The starting design is a helical minibinder modelled against IraP, an anti-adapter protein of the Enterobacteriaceae. Its long first helix lies across the target's helices, and its second helix adds a smaller patch of contact.

Target sequence: MADVTEKFLLEDLNARLEQLEIEKHALQQVVIAMLGSMPHDQASSARDRINELVNMISKGGSSESLARLDKQKAVFGNIFLAVK

Starting binder: SDEKIIAALLIFLLMLDDAEDVLKKEKKVAKESGPDPETIRRILENAEKAVSPPKSAAEAILAADEEED

This is the structural model for those sequences.
Amino acid sequence: MADVTEKFLLEDLNARLEQLEIEKHALQQVVIAMLGSMPHDQASSARDRINELVNMISKGGSSESLARLDKQKAVFGNIFLAVK
Amino acid sequence: SDEKIIAALLIFLLMLDDAEDVLKKEKKVAKESGPDPETIRRILENAEKAVSPPKSAAEAILAADEEED
Repeated sequence: MADVTEKFLLEDLNARLEQLEIEKHALQQVVIAMLGSMPHDQASSARDRINELVNMISKGGSSESLARLDKQKAVFGNIFLAVK
Repeated sequence: SDEKIIAALLIFLLMLDDAEDVLKKEKKVAKESGPDPETIRRILENAEKAVSPPKSAAEAILAADEEED
């Protein structure tokens, strides 16, 4: 009986996670397309700005911030590989 | 400016990634908590707050589109 409430909550959280994954993937594809269609020097400038933003976020100084930065660099790495 | 649009979209992507991490943590709490109504309400409230970033990103995208023309 109690497990039914837990199952409902887990299903709701899974649905929210699935929605976020869809949104993240769509956003990545838009960014890849925009970077790939712009002049090389403009794409390079955007890349530098992105690296600055990531560094500013990591300036929180916690070890958790560094682990989060590593994950975020992996996500951005796929985008940057699409734009040399 | 395409550069500003891309920066706004990437900030939004970082916020979505953070929201995903929050939901994963709340999912673990839900597995450990059992059927406490107070804890369930708190988990759902945190999950809803984590998903709120799309509104800010939509505003940034709309503002950038106004410059397109």

All structures and binding outcomes here come from computation, not measurement. Spelled-out residue names below belong to the binder and three-letter names to the target. The parent is the best design so far.

The first candidate swaps leucine 10 to isoleucine, lysine 24 to phenylalanine and lysine 27 to isoleucine. The leucine sits among Val31, Ile50 and Phe76, while the lysines touch Leu17 and hydrogen-bond to Asn14, respectively. With these swaps, the binder is predicted to underperform the parent. No reliable pose emerges, so the cause stays open.

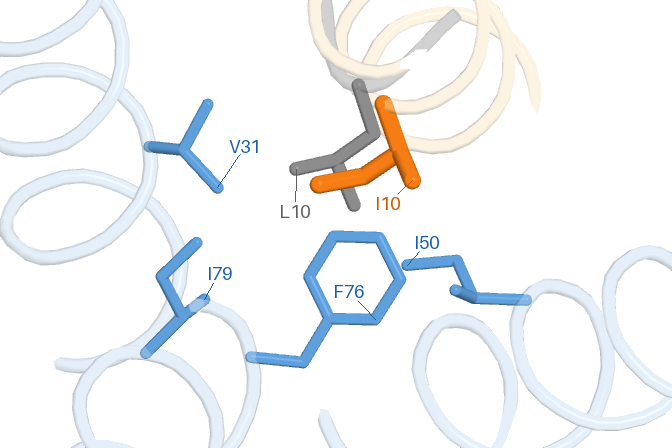
Leucine 10 to isoleucine near Val31, Ile50 and Phe76, with the old side chain gray, the new one orange and target residues blue. In every panel, a dashed line is a polar contact in that particular model; the text goes by what most predictions agree on, which may be fewer bonds.

Next come alanine 7 to valine, leucine 14 to methionine and aspartate 18 to glutamate. The alanine grazes Arg49, the leucine meets Gln72 and Phe76, and the aspartate pairs with Arg68. The change helps predicted binding, and this candidate becomes the parent. Valine reaches Ala46, Arg49 and Ile50, methionine keeps both neighbours and adds a backbone hydrogen bond with Gln72, and glutamate rests against Arg68. Fuller packing may be responsible, though no swap is isolated.

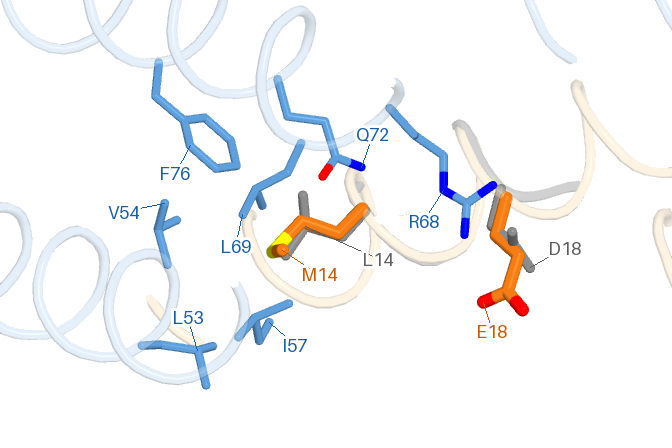
Leucine 14 to methionine and aspartate 18 to glutamate, with Arg68, Gln72 and Phe76.

Another candidate takes leucine 16 to isoleucine, glutamate 20 to leucine and lysine 27 to arginine. Leucine 16 lies on Glu23 and Lys24, the glutamate pairs with Lys24 despite nearby Glu21, and the lysine bonds to Asn14. The computed result is a loss relative to the parent. Arginine keeps its bond, but isoleucine leaves Glu23, and the new leucine gives up a salt bridge that its packing may not repay.

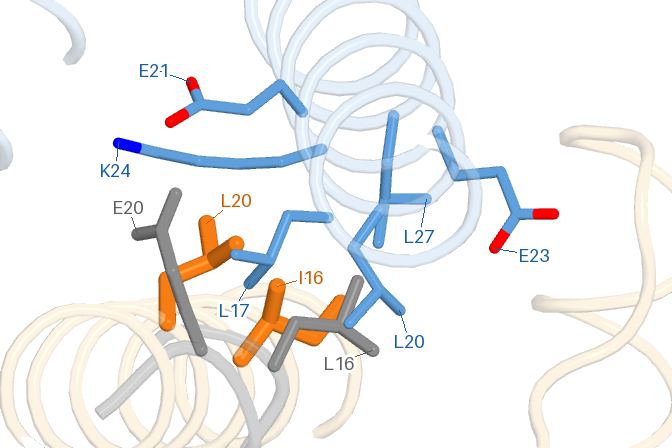
Glutamate 20 to leucine and leucine 16 to isoleucine, with Leu20, Glu21, Glu23 and Lys24.

Leucine 9 to lysine, leucine 23 to tyrosine and valine 51 to leucine follow. The first touches Leu27 and Val31, the second Arg16, Leu17 and Leu20, and the third Leu20. The verdict is sharply reduced predicted binding. Tyrosine retains the old contacts, while leucine 51 only skims Arg16. Lysine brings a charge among Leu27, Val30, Val31 and Met34, which is probably costly on so oily a surface.

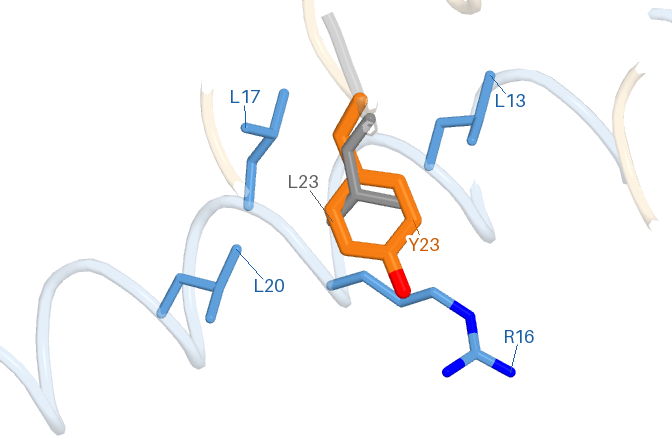
Leucine 23 to tyrosine, with Arg16, Leu17 and Leu20.

The next swaps are lysine 4 to arginine, beside Arg49, methionine 14 to glutamine, on Gln72 and Phe76, and lysine 31 to arginine, on Leu10. So altered, the binder is expected to fall far below the parent. Arginine 31 still meets Leu10, but glutamine loses Phe76 and the backbone bond, and arginine 4 crowds the like charge of Arg49. Either could explain the drop.

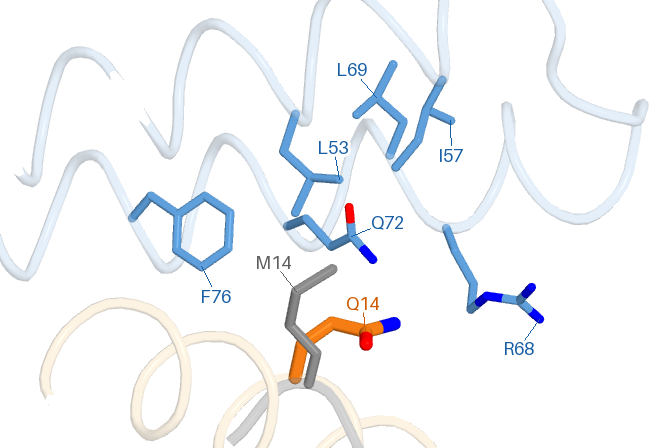
Methionine 14 to glutamine, with Gln72 and Phe76.

Aspartate 2 to proline, at a contact with Met34, now joins glutamate 20 to leucine and lysine 27 to arginine, whose old side chains engage Lys24 and Asn14. The combination hurts modelled binding. Proline merely brushes Met38 and Gln42, and leucine again replaces a salt bridge with packing. The repeated pair falls under suspicion, but its members are not separated here.

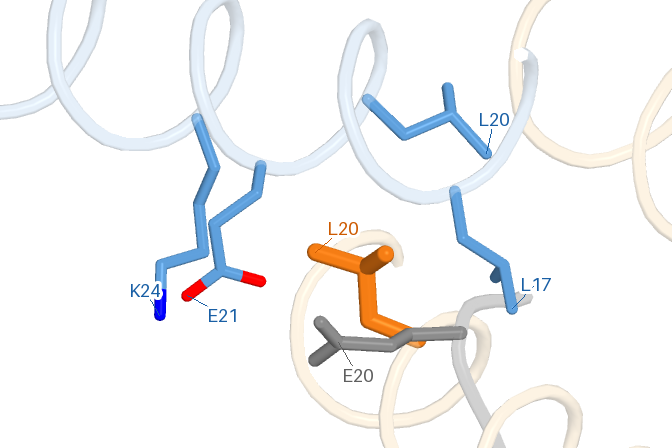
Glutamate 20 to leucine, with Leu20, Glu21 and Lys24.

A further candidate swaps leucine 13 to glutamine, aspartate 21 to leucine and glutamate 48 to lysine. The leucine contacts Lys24 and Leu27, and the acids pair with Arg68 and Arg16, respectively. The prediction is a large loss. Both acids' salt bridges vanish, and glutamine sets a polar amide against Leu27 and Phe76, so charge pairing and nonpolar packing probably suffer together.

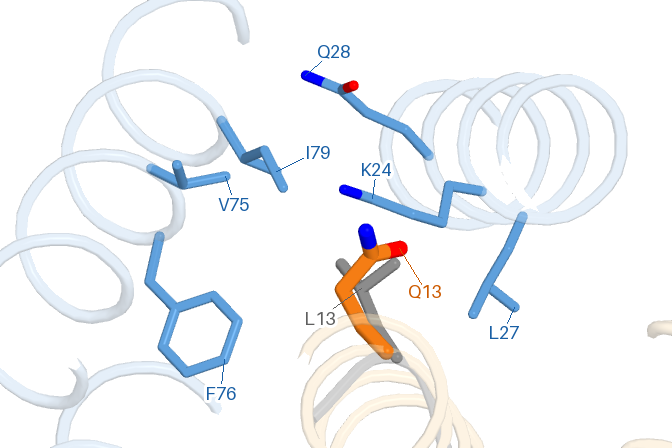
Leucine 13 to glutamine, with Lys24, Leu27 and Phe76.

Aspartate 2 to glutamate, leucine 9 to glutamine and lysine 27 to leucine alter contacts with Met34, the Leu27 and Val31 patch, and Asn14, in that order. The computed verdict is much weaker binding. No trustworthy placement is found, though a second setback with a polar residue at binder position 9 suggests that it needs a hydrophobic one.

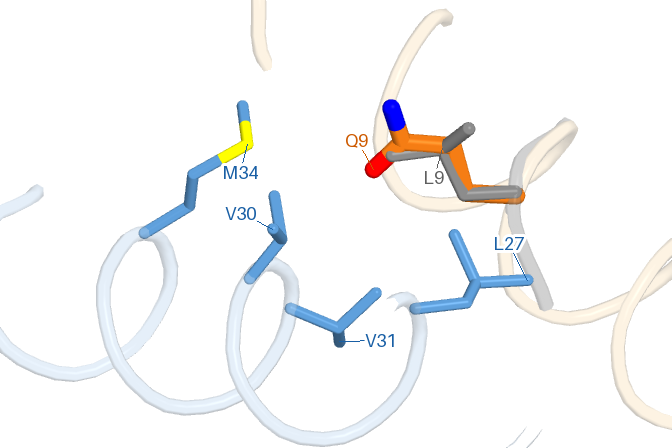
Leucine 9 to glutamine, with Leu27, Val30, Val31 and Met34.

Then come aspartate 2 to tyrosine, phenylalanine 12 to lysine and leucine 44 to phenylalanine, where the parent touches Met34, Leu27 and Leu9, respectively. With these in place, the binder trails the parent in the prediction. Tyrosine leaves Met34 and hardly reaches Met38 or Gln42. The others keep their partners, but lysine probably covers Leu27 less well than an aromatic ring does.

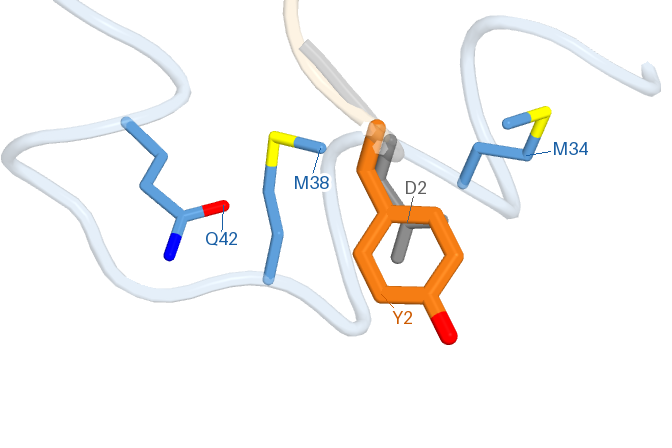
Aspartate 2 to tyrosine, with Met34, Met38 and Gln42.

Glutamate 3 to glutamine, aspartate 21 to glycine and alanine 30 to arginine make up the next candidate. The glutamate bonds to Ser45 and pairs with Arg49, the aspartate pairs with Arg68, and the alanine sits against Leu9. These swaps badly hurt predicted binding and leave the pose uncertain. Removing two charge partners and putting a helix-weakening glycine in the main helix are plausible causes.

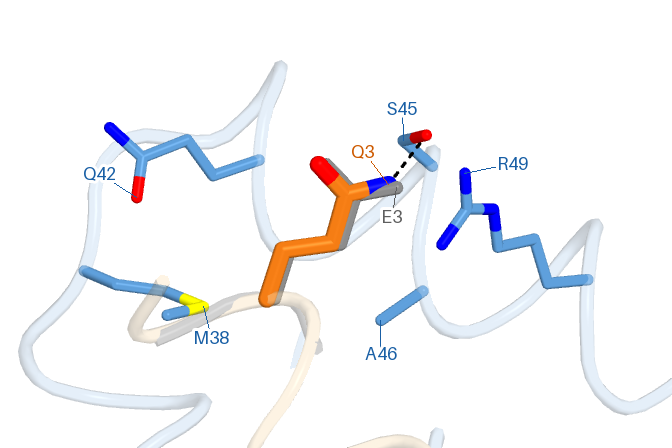
Glutamate 3 to glutamine, with Ser45, Ala46 and Arg49.

Alanine 30 to lysine, proline 35 to phenylalanine and glutamate 48 to tryptophan replace residues that meet Leu9, Ala2 and Arg16, in turn. The modelled result is a steep loss, with no dependable structure to inspect. Long cations at binder position 30 have now accompanied large drops twice, perhaps because Leu9 leaves little room.

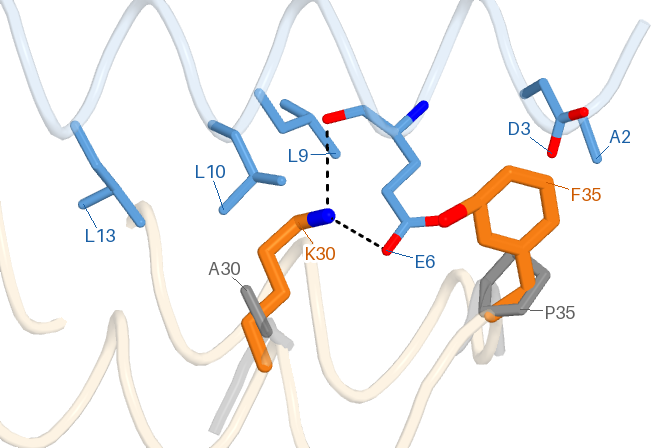
Alanine 30 to lysine and proline 35 to phenylalanine, with Ala2, Glu6 and Leu9.

The following candidate carries leucine 10 to phenylalanine, glutamate 26 to serine and lysine 31 to arginine. The leucine nestles among Val31, Ile50, Phe76 and Phe80, the glutamate grazes Leu13, and the lysine lies on Leu10. The verdict is reduced predicted binding. Phenylalanine adds Ile79 and serine settles on Leu13, while arginine loosens from Leu10. These mixed changes give no clear explanation.

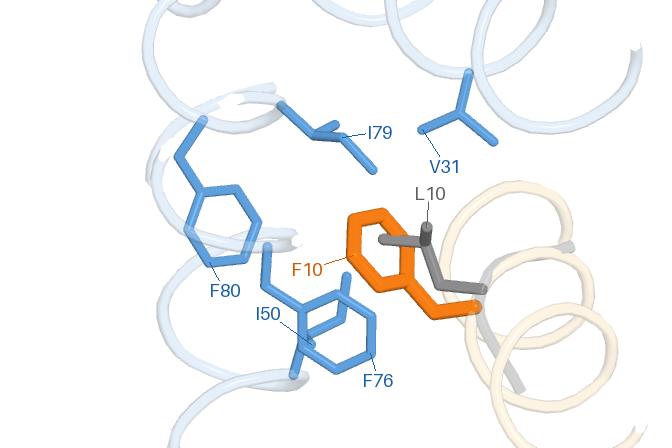
Leucine 10 to phenylalanine, with Val31, Ile50, Phe76, Ile79 and Phe80.

Next are lysine 24 to arginine, on Leu17, proline 35 to leucine, in the loop by Ala2, and aspartate 65 to alanine, which has no lasting target contact. With them, the binder is predicted to outperform the parent, and replaces it. Arginine stays on Leu17, alanine remains out of contact, and leucine reaches Glu6 and Leu9. That added packing could contribute, although the credit cannot be divided.

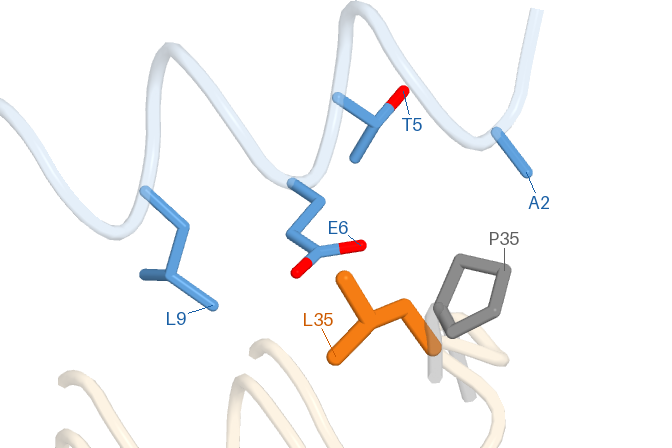
Proline 35 to leucine, with Ala2, Glu6 and Leu9.

Leucine 10 to phenylalanine returns, in the pocket by Phe76, alongside leucine 13 to methionine, on Lys24, Leu27 and Gln28, and isoleucine 40 to leucine, just touching Thr5. The change is about neutral for computed binding, and the parent stays. Phenylalanine and methionine both reach Ile79, and leucine 40 meets Leu9. Lost contacts with Ala46 elsewhere may offset these additions.

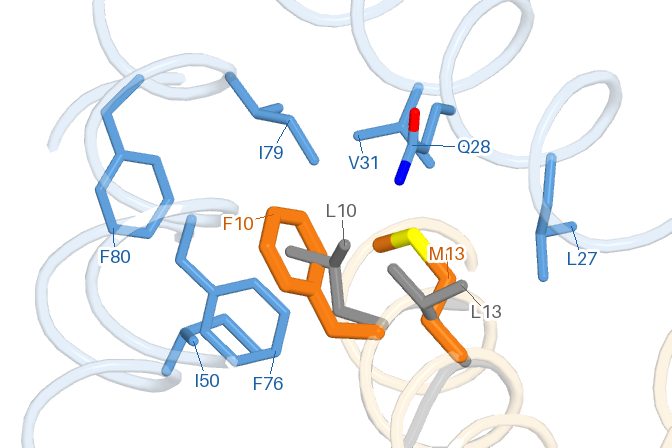
Leucine 10 to phenylalanine and leucine 13 to methionine, with Leu27, Phe76 and Ile79.

Another candidate swaps isoleucine 11 to leucine, aspartate 17 to alanine and alanine 19 to valine. The isoleucine rests on Leu53, the aspartate pairs with Lys24, bonds to Gln72 and touches Arg68, and the alanine skims Leu20. The predicted result is a heavy loss. Valine gains a hold on Leu20, but leucine loses Leu53 and alanine cannot sustain the polar network, which together likely outweigh it.

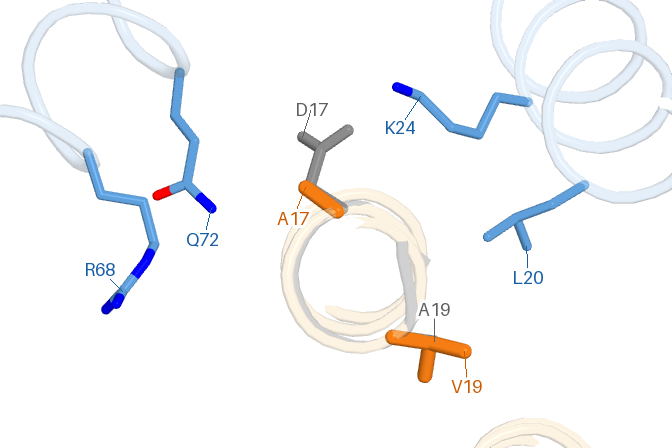
Aspartate 17 to alanine and alanine 19 to valine, with Leu20, Lys24, Arg68 and Gln72.

Leucine 13 to methionine is then combined with lysine 27 to arginine and valine 51 to threonine. The leucine contacts Lys24, Leu27 and Gln28, the lysine touches Leu13 and bonds to Asn14, and the valine brushes Arg16. The verdict is improved predicted binding, and the swaps are kept. Methionine extends to Ile79, arginine holds Asn14 while lying on Leu17, and threonine hydrogen-bonds to Arg16. That bond may matter, and arginine 27's place here points to its companions as the likelier trouble in its earlier appearances.

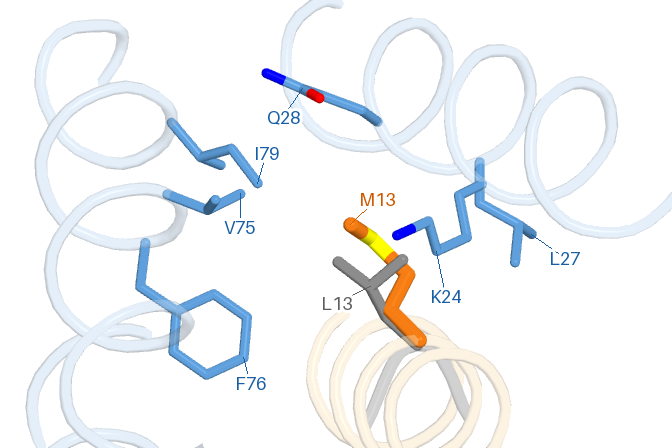
Leucine 13 to methionine, with Lys24, Leu27, Gln28 and Ile79.

This candidate is the best overall, with a confident modelled interface and far better predicted binding than the start. It carries valine 7, methionines 13 and 14, glutamate 18, arginines 24 and 27, leucine 35, threonine 51 and alanine 65.

Final binder: SDEKIIVALLIFMMMLDEAEDVLRKERKVAKESGLDPETIRRILENAEKATSPPKSAAEAILAAAEEED

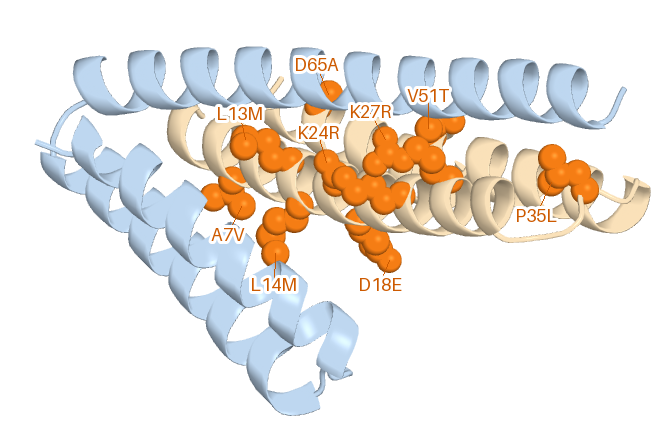
The final complex, with the target pale blue, the binder pale orange and side chains that differ from the start as orange spheres.

Since the swaps came in groups, each preference is an inference. The predictions favor a hydrophobic stripe along the first helix: valine 7 by Ile50, leucines 9 and 10 on Val31, isoleucine 11 on Leu53, phenylalanine 12 on Leu27, and methionines 13 and 14 reaching Ile79 and Phe76. Around it they favor acids at binder positions 3, 17, 20, 21 and 48, facing Arg49, Lys24, Arg68 and Arg16, hydrogen-bond partners at 27 and 51 for Asn14 and Arg16, and leucine in the loop at 35. They disfavor polar or charged side chains in the stripe, removal of those acids, and long cations at position 30.